A nanobody against an SH3 domain-containing protein

A loop phenylalanine, with a glutamate beside it and a proline two residues along, marks the site on this target, an SH3 domain-containing protein from Cyanobacteriota.

The target sequence is: MAFLVPMPAAQAQTPVLDLCPQATWTRGFNIGEFIPINPSQYWQSEVMTATPLRRSYGYEGEVVSTLSAGARLTIRGEVWDAGCNQWMAVEINGSRQFVHGHALRKL

The starting nanobody is: EVKLVESGGGLVQPGGSLRLSCAASGSTISSWRMGWYRQTPGKQRDLVADIKSDGRTRYGDSVKGRFTISRDNTKNTVYLQMNSLKPEDTAVYYCYGLDSDDRDYWGQGTQVTVSS

This is the structural model for those sequences.
Amino acid sequence: MAFLVPMPAAQAQTPVLDLCPQATWTRGFNIGEFIPINPSQYWQSEVMTATPLRRSYGYEGEVVSTLSAGARLTIRGEVWDAGCNQWMAVEINGSRQFVHGHALRKL
Amino acid sequence: EVKLVESGGGLVQPGGSLRLSCAASGSTISSWRMGWYRQTPGKQRDLVADIKSDGRTRYGDSVKGRFTISRDNTKNTVYLQMNSLKPEDTAVYYCYGLDSDDRDYWGQGTQVTVSS
């Protein structure tokens, strides 16, 4: 009780490439950190199979709805978790939300 | 409407220096994570530098020791001082901002060309 573990700072300093070496485009970014895509590189994606849309990245992120197969999304960035899952960031009605990258195909 | 406007790009010889500015309007950026990203042909994203609201900075490996990011909150502006420029620094440089909700904002980009 006398000590609080400063979990966010310790996790924020682990490079994506240390845990996920194949994700070479993430150089300079840490696990849990938002990696933006500039507008010239935004891409369209399509949901391949029904998948949760989450308020926060990661499997522990609160599910806010389920995206149907065929839904189209503009990808604005990504976050990587410590399990080497890529979480794609989208903007829905002005809110940043996340979907697992394996559920999407690039259009 | 929030706008980020870059300036200071151009043509420079190897070994030269250039200072980029990113002026923000439509919101105060003092609490934002601000940064510079560059796009070169055939390469994916390349983080150049960013600066957090508390002043902590981060640099891409290829620019450490040569580039310095800074902010002047009284002018609502972020700067990138680029020294010892090399041909591989040739790119379009984009200013970006992330507000307290991690909503992203981007400038239009400014071309930097390093050529002899």
């Amino acid at each position: 009780m006398a000590f609080l573990v400063p979990m966010p700072a310790a996790q924020a300093q682990t490079p994506v490439l240390d845990l996920c070496p194949q994700a070479t485009w993430t150089r300079g970014f840490n696990i849990g950190e938002f990696i933006p895509i500039n507008p010239s590189q935004y891409w369209q994606s399509e949901v391949m199979t029904a998948t949760p849309l989450r308020r926060s990245y990661g499997y522990e992120g609160e599910v806010v709805s389920t995206l149907s197969a065929g839904a189209r999304l503009t990808i604005r960035g990504e976050v990587w978790d410590a399990g080497c899952n890529q979480w794609m960031a989208v903007e829905i009605n002005g809110s940043r939300q996340f979907v697992h990258g394996h559920a999407l195909r690039k259009l | 409407e929030v706008k980020l406007v870059e300036s200071g790009g151009g043509l420079v010889q190897p070994g030269g220096s250039l200072r980029l500015s990113c002026a923000a309007s439509g919101s105060t950026i003092s609490s934002w994570r601000m940064g510079w990203y560059r796009q070169t042909p055939g390469k994916q994203r390349d983080l150049v530098a960013d600066i957090k609201s508390d002043g902590r900075t981060r640099y891409g490996d290829s620019v450490k020791g040569r580039f310095t990011i800074s902010r002047d909150n009284t002018k609502n502006t972020v700067y990138l001082q680029m020294n010892s420029l090399k041909p591989e620094d040739t790119a379009v440089y984009y200013c970006y901002g992330l507000d307290s909700d991690d909503r992203d904002y981007w400038g239009q980009g400014t071309q930097v060309t390093v050529s002899s």

All structures and binding outcomes here are computed, not measured. Numbering runs sequentially along each chain, without an antibody scheme.

At the start, the binder's CDR3 lays L98 against that phenylalanine, F34, and Y96 against target P36, while binder R33 and R58 pair with target E33. Each mutant is made from the baseline, the best design so far.

The complex bearing R58→M in CDR2 and Y96→S in CDR3 is predicted to be far looser than the baseline's. Methionine cannot keep the salt bridge to target E33, and serine has no ring to cover P36. No reliable binding arrangement emerges, and either loss could be responsible.

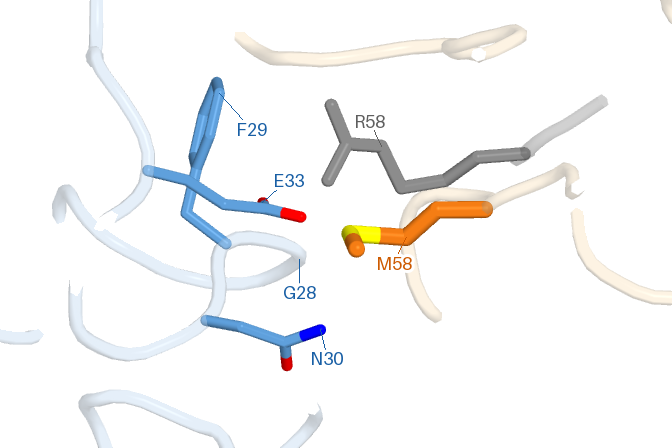
R58→M near target F29 and E33, with the old side chain gray, the new one orange and target residues blue. Dashes in these pictures mark polar contacts in a single prediction; the discussion ignores those that don't recur across predictions.

When R33→K in CDR1 and D104→S in CDR3 are introduced, predicted binding is greatly weakened. Binder R33 holds target E33 and the F34 backbone, while D104 bridges to target R76 and R96 and hydrogen-bonds to Y42. The mutant cannot be placed with confidence, perhaps because serine lacks the charge and lysine offers fewer hydrogen bonds.

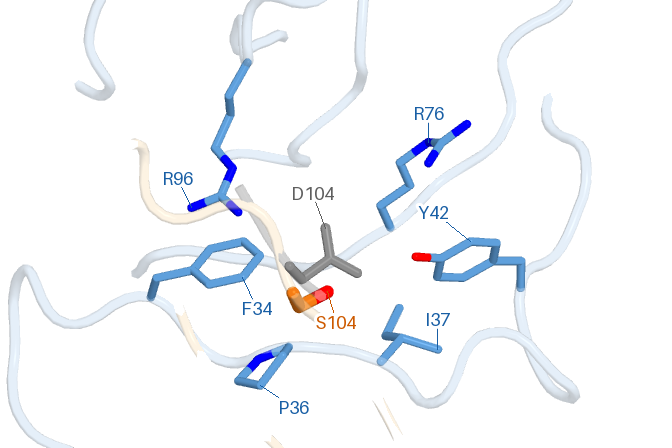
D104→S beside target Y42, R76 and R96.

The Y96→A, L98→N mutant is expected to be a far weaker binder than the baseline. Its position is uncertain, but both substitutions remove nonpolar surface that covered target P36 and F34, a plausible cause.

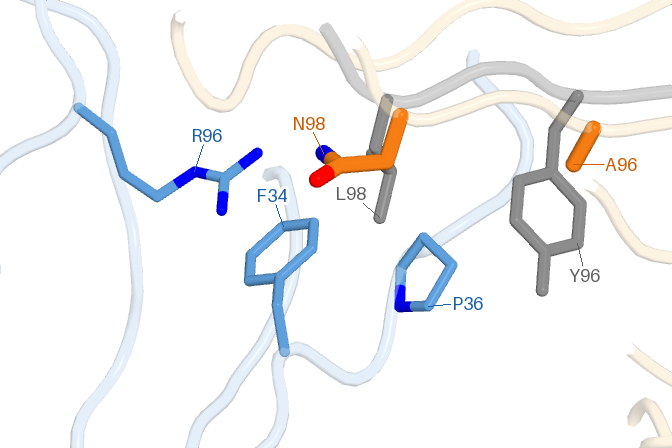
Y96→A and L98→N beside target F34 and P36.

With R33→Y and D102→Y, the modelled complex is far looser. Tyrosine cannot replace the charge that binder R33 offers target E33, whereas D102, in CDR3, holds target R96 through a backbone hydrogen bond. No dependable structure results, and this pair alone cannot apportion the loss.

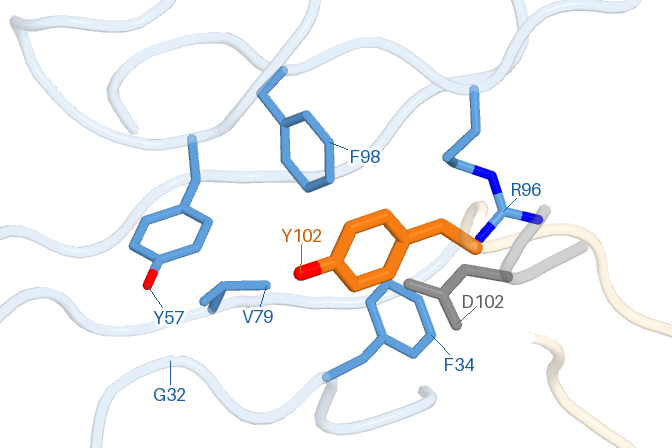
D102→Y among target F34, Y57, R96 and F98.

Introducing Y96→W and D102→Y improves predicted binding. Binder W96 spans target F34 as well as P36. Y102 keeps the backbone bond, adds a hydrogen bond to the target G32 backbone and rests against F34, Y57 and F98, although binder D104 loses its bond to Y42. Wider aromatic contact probably explains the gain, and suspicion for the preceding loss shifts toward R33→Y. Both substitutions enter the baseline.

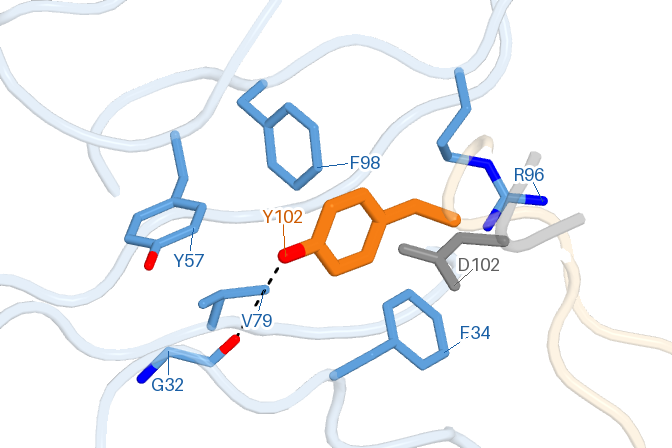
D102→Y among target G32, F34, Y57 and F98.

The D101→G, Y102→E mutant is predicted to bind far more weakly. Binder D101 only grazes target R96, and glycine makes no lasting contact. E102 retains the backbone bond but gives up the aromatic packing, the likelier cost, though glycine may also loosen CDR3.

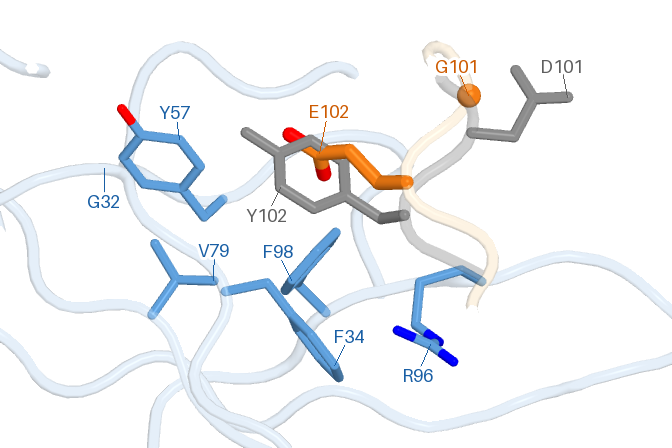
D101→G and Y102→E near target F34, Y57, R96 and F98.

The complex bearing D104→E alone is computed to be far looser. The aspartate lies against target F34 and pairs with R96, while the mutant finds no convincing fit. Since the charge is unchanged, the extra methylene probably disturbs a closely fitted contact.

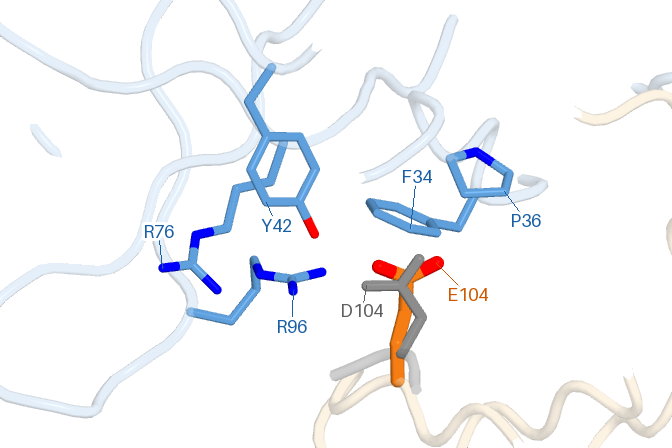
D104→E beside target F34, R76 and R96.

When L98→Y is introduced, predicted binding falls sharply. Leucine sits against target F34, and with tyrosine the binder has no reliable placement. The larger, rigid ring may not fit the available space.

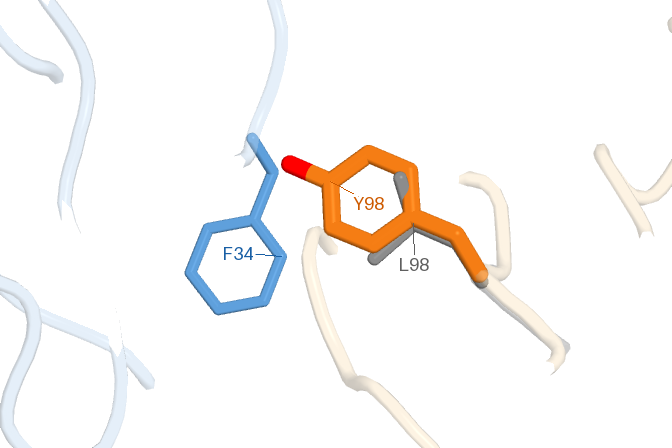
L98→Y beside target F34.

The R58→K mutant is predicted to be a stronger binder and becomes the baseline. Lysine, like arginine, pairs with target E33 and hydrogen-bonds to the G28 backbone. Elsewhere, binder Y102 gains packing against target R96 and binder R33 loses its salt bridge to E33. These shifts do not clearly explain the gain.

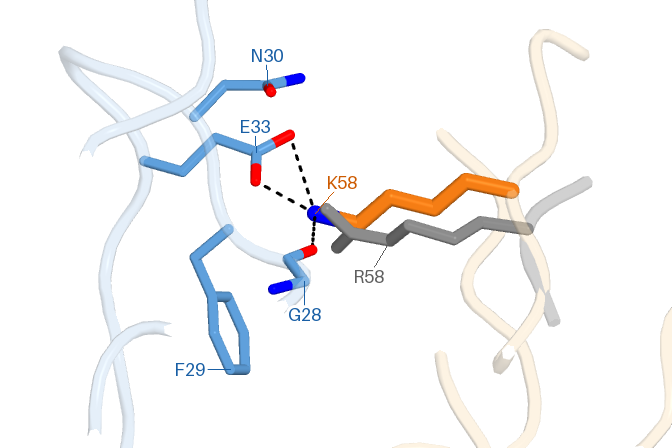
R58→K beside target G28 and E33.

The modelled complex with R103→K in CDR3 is about as tight as the baseline's, and the substitution is not kept. Lysine preserves the salt bridge to target E91, losing both a hydrogen bond to the G94 backbone and a close approach to positively charged R96. These effects may cancel.

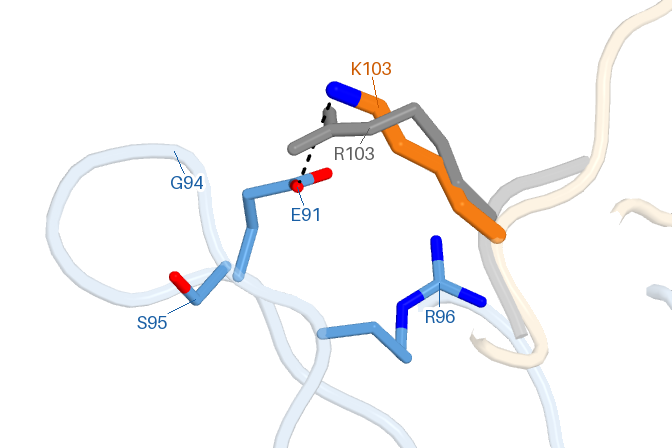
R103→K near target E91, G94 and R96.

Introducing D101→H and D104→L greatly weakens predicted binding and leaves the arrangement unresolved. Binder D101 hardly meets the target, so the likelier cause is that leucine cannot replace the salt bridge from D104 to target R96.

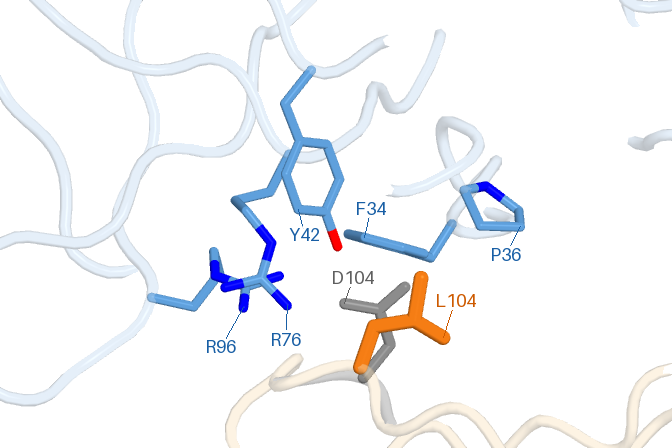
D104→L near target F34 and R96, with the mutant superimposed on the baseline's pose.

The L98→I, Y102→F mutant is expected to bind far more weakly. Yet I98 touches target F34 and P36, and F102 meets F34, Y57 and F98. In the framework, binder Y37 shifts from target F29 and P36 to N38, and binder R45 loses its hydrogen bond to N38. Altered branching or the missing hydroxyl may matter, but the contacts do not account for so large a loss.

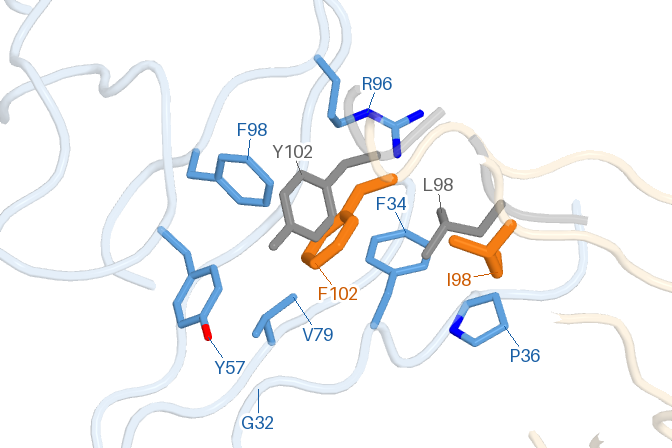
L98→I and Y102→F among target F34, P36, Y57 and F98.

The complex bearing Y102→W and R103→K is predicted to be tighter. Where the baseline's tyrosine lies against target R96 and F98, tryptophan also reaches F34, Y57 and V79, and K103 keeps the links to target E91 and G94. Because R103→K alone made little difference, the broader indole ring probably supplies the gain. Both substitutions are carried forward.

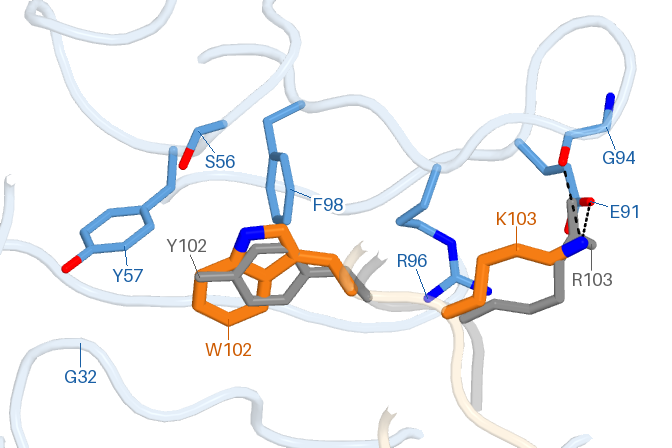
Y102→W and R103→K near target Y57, E91, R96 and F98.

When R56→K is introduced in CDR2, predicted binding is essentially unchanged, and the baseline stands. Either side chain merely brushes target Q13, as suits a position at the rim of the interface.

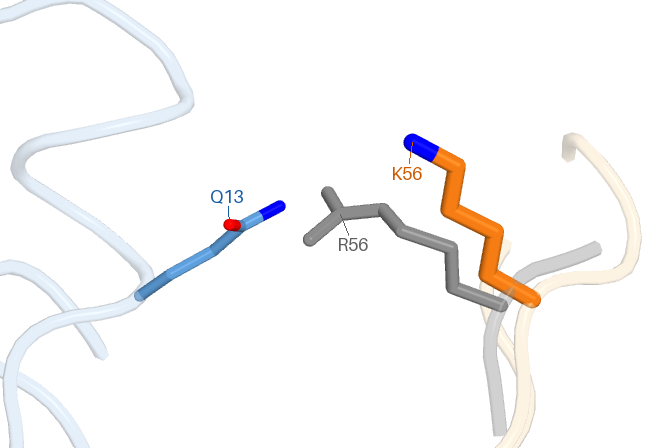
R56→K near target Q13.

The K58→R, W102→Q mutant is computed to be a weaker binder. Glutamine keeps the backbone bond to target R96 but none of the indole's packing. Arginine makes the same contacts as lysine, although binder K52 loses a salt bridge to target E33. Given the earlier preference for K58, both substitutions may contribute.

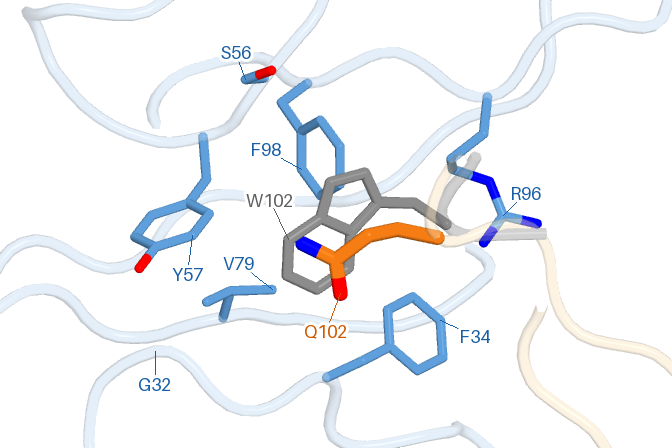
W102→Q among target F34, Y57, V79 and F98.

With W96→Q and L98→P, the predicted complex is far looser and has no well-defined geometry. The original side chains together cover target F34 and P36. Glutamine is a polar replacement for that cover, and proline may distort the CDR3 backbone.

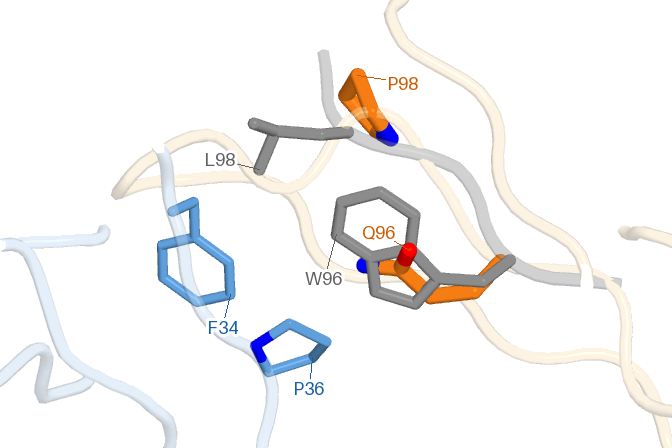
W96→Q and L98→P near target F34 and P36, with the mutant superimposed on the baseline's pose.

Introducing K103→R and D104→S greatly weakens predicted binding. Arginine keeps the bond to the target G94 backbone but loses E91, while serine forfeits the salt bridge to R96 and scarcely reaches F34. Since arginine served at 103 in earlier baselines, the missing aspartate is the more probable cause.

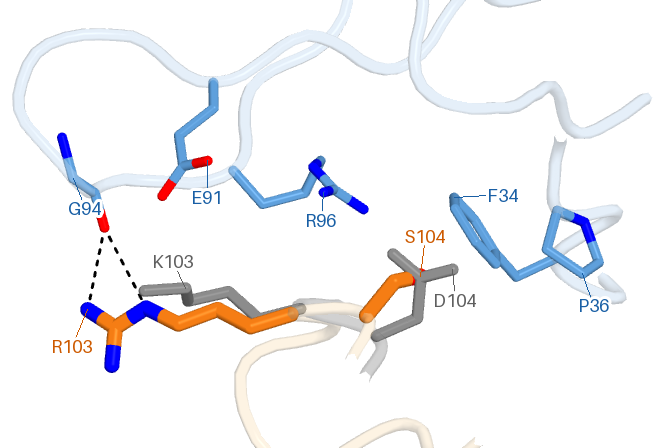
K103→R and D104→S near target F34, E91, G94 and R96.

The best design carries R58→K, Y96→W, D102→W and R103→K, and is predicted to bind far better than the start, with a confidently modelled interface.

Its sequence is: EVKLVESGGGLVQPGGSLRLSCAASGSTISSWRMGWYRQTPGKQRDLVADIKSDGRTKYGDSVKGRFTISRDNTKNTVYLQMNSLKPEDTAVYYCWGLDSDWKDYWGQGTQVTVSS

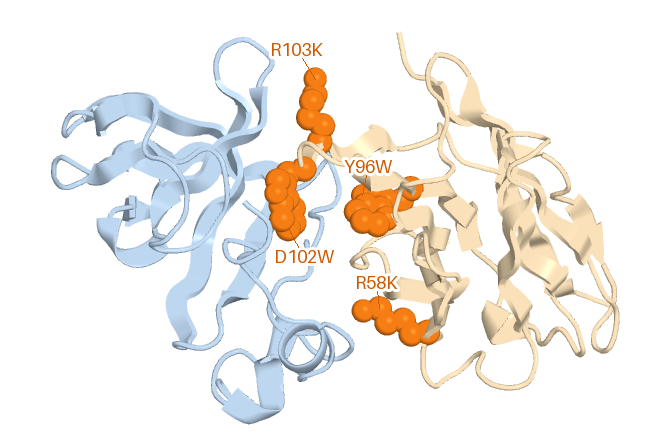
The final complex, with the target pale blue, the binder pale orange and the side chains that differ from the start as orange spheres.

The predictions favor a binder that covers target F34 and its neighbours with fitted nonpolar side chains: tryptophan at 96 over F34 and P36, leucine at 98 against F34, and tryptophan at 102 across F34, Y57, V79, R96 and F98. Framework Y37 and W106 extend the cover over P36.

Around this patch they favor complementary charges: aspartate at binder 104 for target R96, lysine at 58 for E33, and lysine or arginine at 103 for E91. Binder R33 seems worth keeping for its bond to the F34 backbone, although it is never varied alone. The predictions disfavor mutants with small or polar replacements at 96, 98 or 102, and all those that replace D104. Extra size is no general remedy, since tyrosine at 98 or even glutamate at 104 is enough to weaken predicted binding greatly.